User: A glutamate on a loop of the target, a bacterial polynucleotide kinase, sits against the CDR3 of a nanobody binder. What surrounds it?

Target sequence: MEKTFAIDFDGVIHAYSRGWQASGDIYDKPIPGAREAMANLVSQGFQVAILTARLNPKFDDAPEQKKKIITWLAENEFAEGVHYHEVTNNKPSAIAYIDDRAVRFTNWDQTNEVLHDLVNKGGY

Starting nanobody: QVQLQESGGGLVQAGGSLRLSCAASEHTSSIKSSGWFRQAPGKEREFVAAIDWETGVAYYADSVKGRFTISRDNAKRTQYLQMSSLKPEDTAVYYCAALPRSVLTILEERYDYWGQGTQVTVSS

Co-folded model of the target and the binder:
């Protein structure tokens, strides 16, 4: 059984400083340290999956988005087998999920407080 | 089906240079990435270099960085491996490989098309 880390693309690997663009373009640089951290995980024998909502088939441009991501990865010197193993919208069985939009779960009391803030204040 | 043919192998003294070429046996527009692997007797085949034909970005194994240069000629559908400062450890059968997707990958199983190999022997 291979041990996998699932890593989000926008806001984790791709800086995404200006958020979504109408074109769907990938316009920003890698987040400092991402390439090296991913390579280190792969060098230790872990699988690295890039897990992104950009590939959700509900979106008309999902096939084009996969091509954009893979091209951007190559342009920024990410190589399959060195830094990552796949780009997917399918949640893998993973040791951990690295995602800038995640809510860290400890218990439902704390989680409900975070959810309350997100729902009522729009705090992200 | 695409067939790849290597050429340019041979015997060379340590410190010397060779240029390997890899041409498709048929003309095809489907090749988007290519690379080189090598296998010394009794050893596993290992990655040498890869190039993405759309972006021009190359990736090299640590053992050949600074000594080998991969390139492609899109019009001729040919890739090249310029080998310089050759060492006895570079002695191997060199295989060219290609795939129909724009991606940098060191993973052998991702490559769809393979050549038969060309021998490179570096004498001390």
């Amino acid at each position: 059984m291979e041990k996998t880390f699932a890593i989000d693309f926008d806001g984790v690997i791709h800086a995404y400083s200006r958020g979504w663009q109408a074109s769907g373009d990938i316009y920003d640089k890698p987040i400092p340290g991402a390439r090296e951290a991913m390579a280190n995980l792969v060098s230790q024998g872990f699988q690295v999956a890039i897990l992104t909502a950009r590939l959700n088939p509900k979106f008309d441009d999902a096939p084009e988005q996969k091509k954009k991501i893979i091209t951007w990865l190559a342009e920024n010197e990410f190589a399959e087998g060195v830094h990552y193993h796949e780009v997917t919208n399918n949640k893998p069985s993973a040791i951990a999920y690295i995602d800038d939009r995640a809510v860290r779960f400890t218990n439902w009391d704390q989680t409900n407080e975070v959810l309350h803030d997100l729902v009522n204040k729009g705090g992200y | 089906q695409v067939q790849l043919q290597e050429s340019g192998g041979g015997l060379v003294q340590a410190g010397g240079s060779l240029r390997l070429s890899c041409a498709a046996s048929e003309h095809t527009s489907s090749i988007k990435s290519s690379g080189w692997f090598r296998q010394a007797p009794g050893k596993e085949r290992e990655f040498v270099a890869a190039i993405d034909w759309e972006t021009g970005v190359a990736y090299y194994a640590d053992s050949v960085k600074g000594r080998f240069t991969i390139s492609r000629d899109n019009a001729k559908r040919t890739q090249y491996l310029q080998m310089s400062s050759l060492k006895p450890e570079d002695t191997a059968v060199y295989y060219c490989a290609a795939l129909p997707r724009s991606v940098l990958t060191i993973l052998e199983e991702r490559y769809d098309y393979w050549g038969q190999g060309t021998q490179v022997t570096v004498s001390s």

Reply: That is the target's Glu80, in a loop with Ala79, Gly81 and Val82, near a helix bearing Ile70, Ala74 and Glu75. The binder's CDR3 and CDR2 both meet this patch. Numbering runs sequentially along each chain, without an antibody scheme. All structures here are modeled, so every effect on binding is a prediction rather than a measurement.

User: If the first step changed the binder's threonine 105 to isoleucine, what would you anticipate?

Reply: A large predicted decline. Thr105, in CDR3, rests against the target's Glu80 and hydrogen-bonds to it. Isoleucine is similarly branched but has no hydroxyl, which may be why the variant cannot be placed reliably.

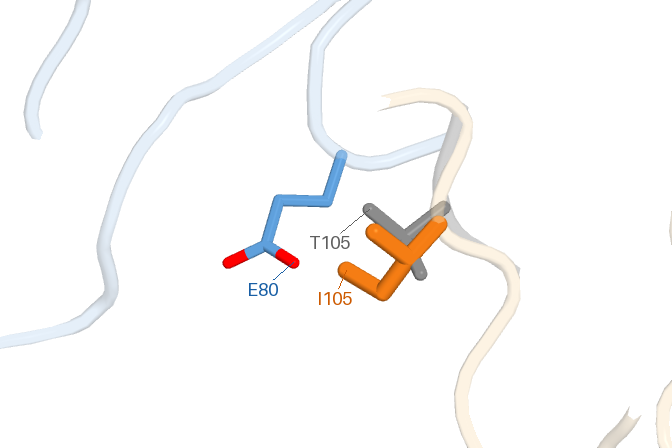
Threonine 105 to isoleucine, overlaid on the earlier pose by Glu80, with the old side chain gray, the new one orange and the target blue. Each close-up shows one of several predicted models, with close polar atoms joined by dashes; a bond that most other predictions lack is treated as absent in the text.

User: Assess whether threonine 105 to arginine is likely to gain or lose affinity.

Reply: It is predicted to lose a great deal. A positive charge might seem to suit the target's Glu80, but no dependable pose emerges. Arginine is probably too long to reproduce threonine's close hydrogen bond.

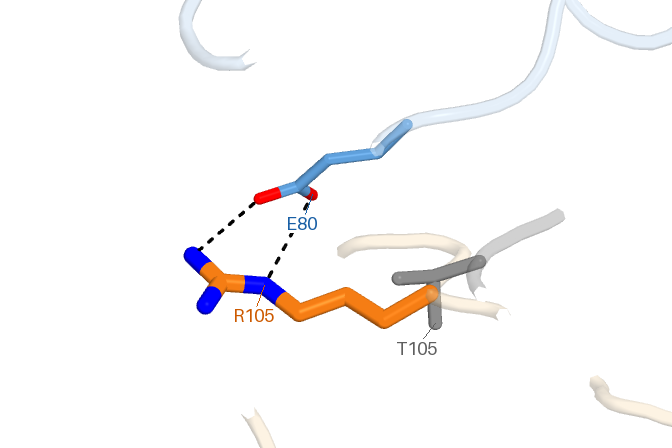
Threonine 105 to arginine, beside the target's Glu80.

User: True or false: threonine 105 to alanine weakens binding.

Reply: True, it is predicted to become much weaker, with an uncertain pose. Alanine adds no bulk, so crowding is an unlikely cause. The missing hydroxyl and reduced contact with the target's Glu80 are more plausible.

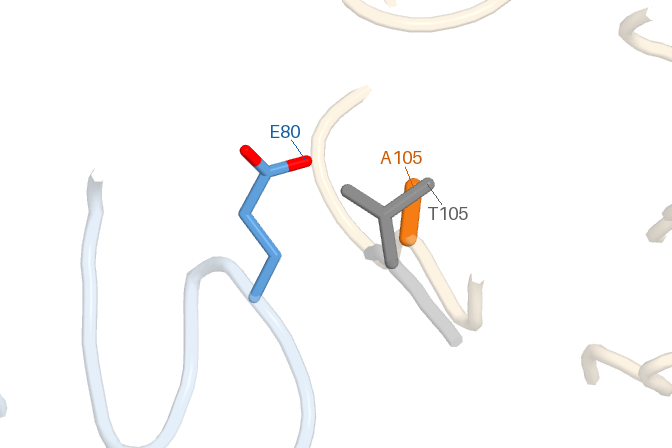
Threonine 105 to alanine, overlaid on the earlier pose by the target's Glu80.

User: After leucine 107 to tyrosine, how well does the nanobody bind?

Reply: Less well, by prediction. Leu107, in CDR3, lies against the target's Glu80 and Gly81. The variant has no settled placement; a rigid ring may fit this stretch of loop less easily than leucine does.

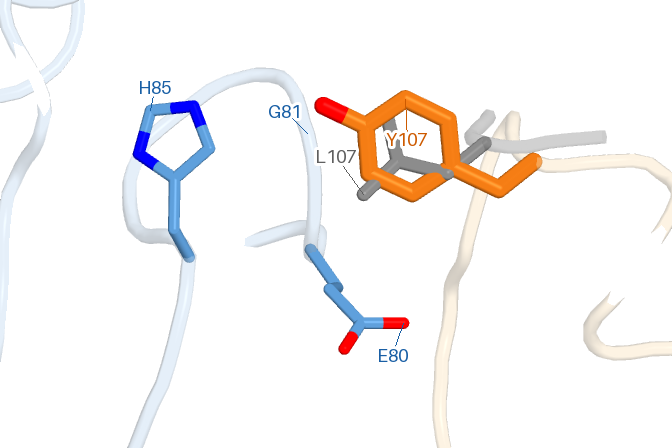
Leucine 107 to tyrosine, with the target's Glu80, Gly81 and His85.

User: Is the arginine 110 to histidine variant a stronger binder?

Reply: No, it is predicted to be far weaker. Arg110, in CDR3, leans on the target's Glu80 and forms a salt bridge with it. Histidine is shorter and mostly uncharged, so it probably cannot sustain that pairing, and the pose becomes doubtful.

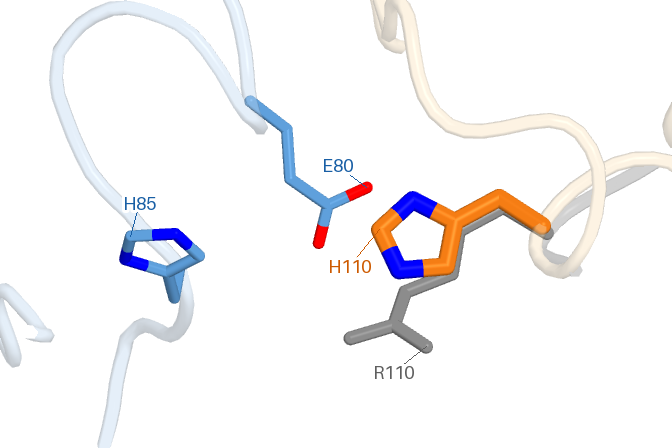
Arginine 110 to histidine, overlaid on the earlier pose near the target's Glu80 and His85.

User: What would you expect from tyrosine 59 to glycine?

Reply: A steep decline in predicted binding. Tyr59, in CDR2, covers the target's nonpolar Ala79 and Val82. Glycine leaves no side chain to bury them and may loosen the backbone; the modeling finds no convincing arrangement.

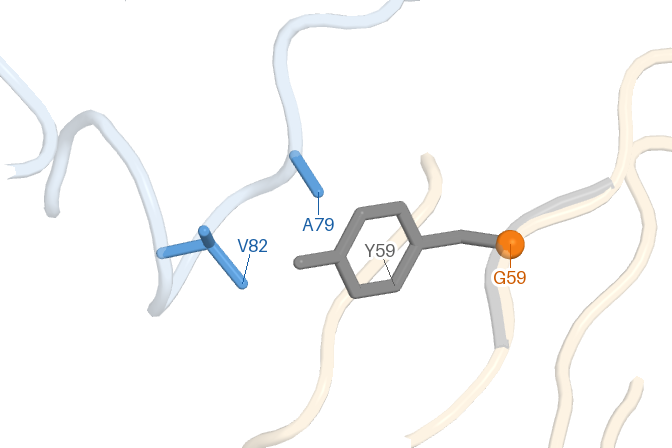
Tyrosine 59 to glycine, overlaid on the earlier pose by the target's Ala79 and Val82.

User: Is isoleucine 106 to valine likely to gain or lose affinity?

Reply: It is predicted to gain, and becomes the best design so far. Both residues, at this CDR3 position, make a backbone-to-backbone hydrogen bond with the target's Glu80 and touch Gly81 and Val82. Those unchanged contacts do not explain the gain, though the smaller branch may fit more comfortably.

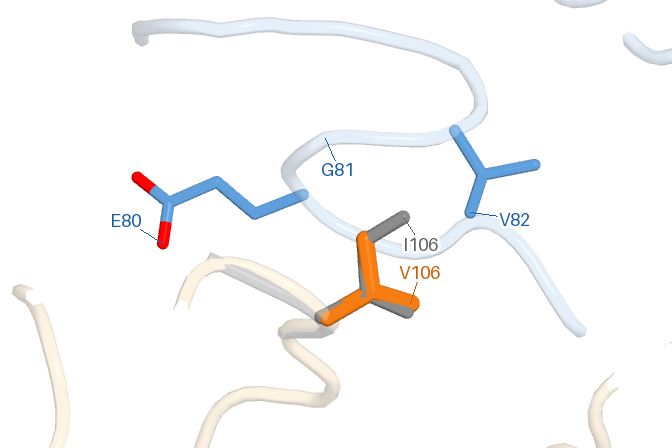
Isoleucine 106 to valine, with the target's Glu80, Gly81 and Val82.

User: True or false: with Val106 carried forward, leucine 104 to methionine weakens binding.

Reply: True, and the predicted loss is large. Leu104, in CDR3, nestles against the target's Ala74 and Ala79, while its backbone hydrogen-bonds to that of Glu80. Methionine is also hydrophobic, yet gives no trustworthy pose, suggesting that leucine's branched shape matters.

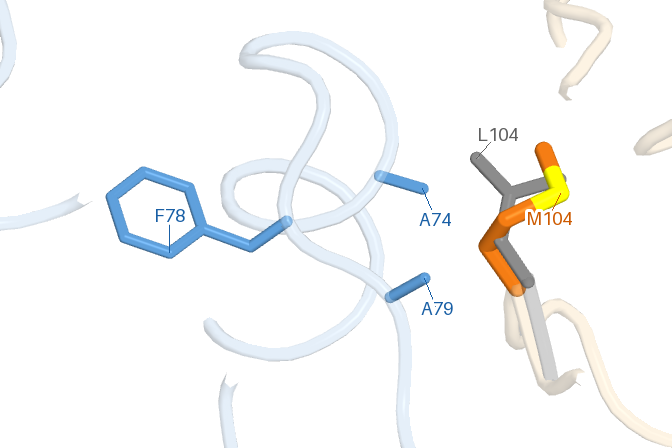
Leucine 104 to methionine, with the target's Ala74, Phe78 and Ala79.

User: How well does it bind after threonine 105 to tyrosine?

Reply: Probably far less well, the modeling says. In the best design so far, Thr105 hydrogen-bonds to both the side chain and backbone of the target's Glu80. Tyrosine holds its hydroxyl much farther out, and the placement is unresolved. All these replacements suggest a need for a hydroxyl on a short side chain.

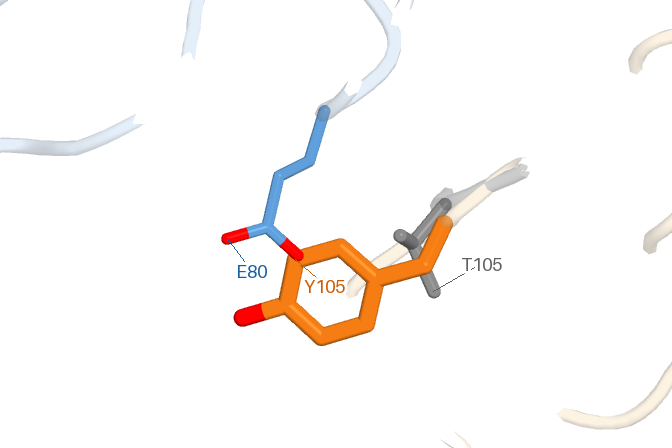
Threonine 105 to tyrosine, overlaid on the earlier pose by the target's Glu80.

User: Does leucine 104 to tyrosine make a stronger binder?

Reply: No, a much weaker one in the prediction, without a clear binding mode. A large polar ring may not fit where leucine meets the target's Ala74 and Ala79. As with methionine, shape seems to be the difficulty.

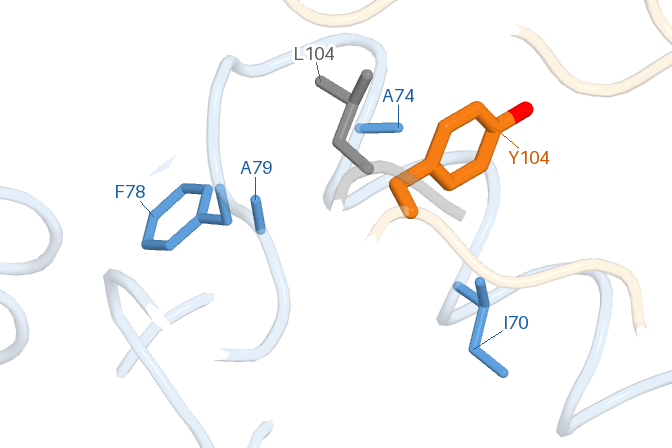
Leucine 104 to tyrosine, with the target's Ile70, Ala74, Phe78 and Ala79.

User: If you tried valine 106 to arginine, what would you anticipate?

Reply: A sharp predicted decline, with no reliable pose. Val106 sits close against the target's Gly81 and Val82. A long, charged side chain could be hard to accommodate there while keeping the backbone bond to Glu80.

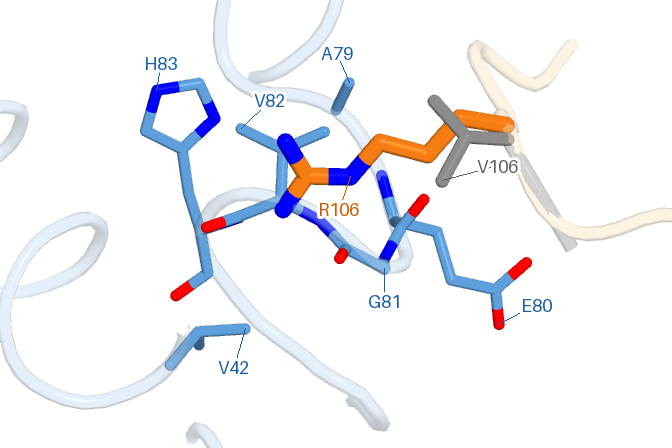
Valine 106 to arginine, overlaid on the earlier pose among the target's Val42 and Ala79 through His83.

User: Assess the likely effect of valine 103 to phenylalanine on affinity.

Reply: A large loss is expected. Val103, in CDR3, makes a hydrophobic contact with Ile70 on the target's helix. Phenylalanine is nonpolar too, but may be too bulky, and its docking is uncertain.

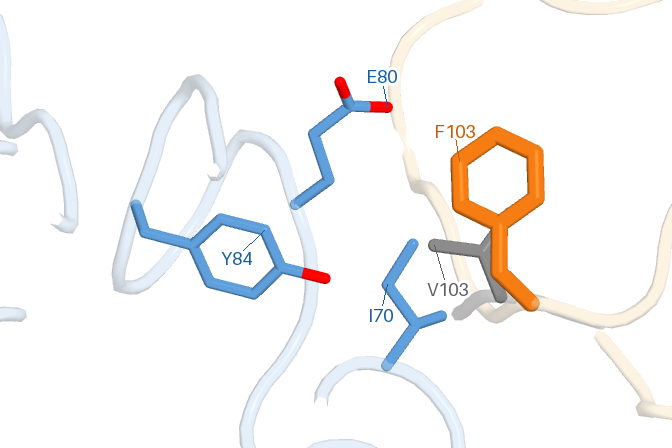
Valine 103 to phenylalanine, with the target's Ile70, Glu80 and Tyr84.

User: True or false: leucine 107 to phenylalanine makes a weaker binder.

Reply: True, predicted binding falls steeply. Leucine's fit against the target's Glu80 and Gly81 gives way to an ill-defined pose. Since both aromatic substitutions lose ground, the ring is a likelier obstacle than tyrosine's hydroxyl.

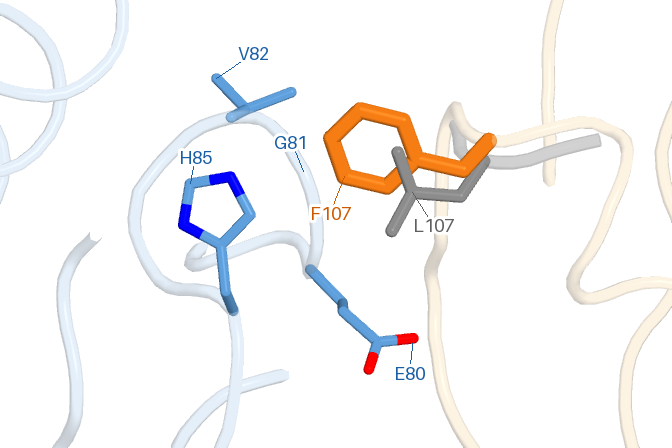
Leucine 107 to phenylalanine, overlaid on the earlier pose by the target's Glu80, Gly81, Val82 and His85.

User: After valine 103 to aspartate, how well does it bind?

Reply: Far less well, by prediction, and the model cannot seat it securely. Aspartate would put a negative charge against the target's Ile70 and near Glu80. Taken with phenylalanine, this suggests the position needs to be both small and nonpolar.

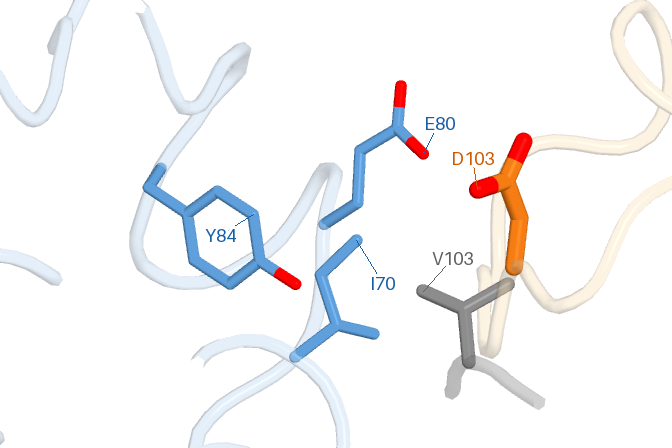
Valine 103 to aspartate, with the target's Ile70, Glu80 and Tyr84.

User: Is the valine 57 to leucine variant a stronger binder?

Reply: Yes, it is predicted to be much stronger, and becomes the best design so far. Val57, in CDR2, touches the target's Glu75; the longer leucine also reaches Ala74. Elsewhere, the binder's Glu54 gains a salt bridge to the target's Lys67, its Arg101 gains one to Glu80, and its Tyr59 meets His83. Fuller contact with the helix may settle both binder loops.

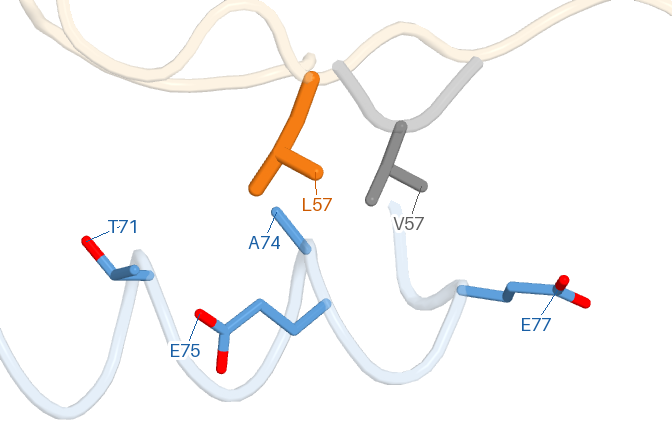
Valine 57 to leucine, with the target's Thr71, Ala74, Glu75 and Glu77.

User: Keeping Leu57, what would you anticipate from leucine 99 to glutamine?

Reply: A predicted improvement, so this substitution is kept too. Neither residue at this CDR3 position contacts the target consistently, although the binder's Tyr59 now also touches the target's Glu77. Any effect is presumably indirect, perhaps through loop shape; the contacts leave the cause open.

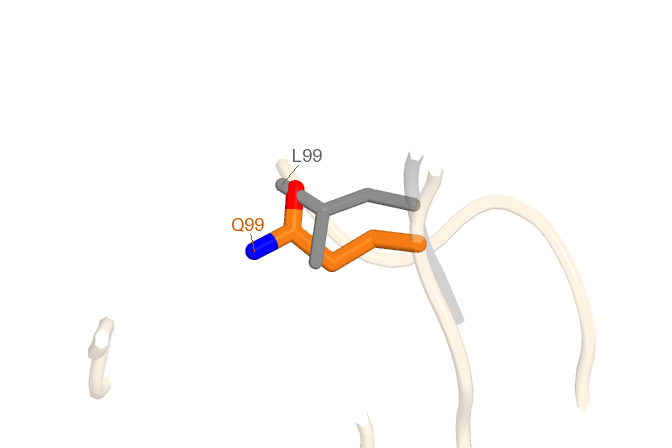
Leucine 99 to glutamine, with no target residue near enough to be drawn.

User: Which design is best overall?

Reply: The one combining isoleucine 106 to valine, valine 57 to leucine and leucine 99 to glutamine. It is predicted to bind far better than the starting nanobody, with a confidently modeled interface.

Final nanobody: QVQLQESGGGLVQAGGSLRLSCAASEHTSSIKSSGWFRQAPGKEREFVAAIDWETGLAYYADSVKGRFTISRDNAKRTQYLQMSSLKPEDTAVYYCAAQPRSVLTVLEERYDYWGQGTQVTVSS

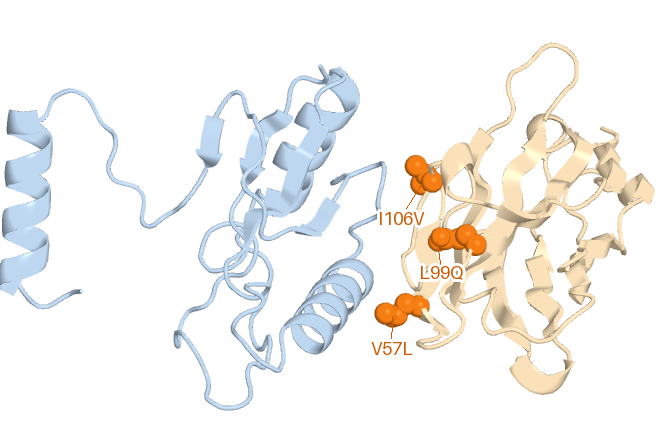
The final complex, with the target pale blue, the binder pale orange and side chains that differ from the start as orange spheres.

User: What does this target want from a binder?

Reply: The predictions favor a close fit around the target's Glu80. The binder supplies a short hydroxyl-bearing side chain at Thr105, positive partners at Arg101 and Arg110, and backbone hydrogen bonds from Leu104 and Val106. Around these, they favor branched aliphatic residues: valine at 103 and 106, leucine at 104 and 107.

In CDR2, they favor Leu57 against the target's Ala74 and Glu75, and Tyr59 spread across Glu77, Ala79, Val82 and His83. The binder's Glu54 pairs with the target's Lys67, and its framework Lys65 pairs with Glu77 despite lying near the like-charged Arg35, though neither binder position is varied here. Away from the contact surface, glutamine is preferred to leucine at 99.

The predictions argue against aromatic rings at binder positions 103, 104, 105 and 107, methionine at 104, and aspartate at 103 or arginine at 105 or 106. They also discourage giving up the hydroxyl of Thr105, the charge of Arg110 or the side chain of Tyr59.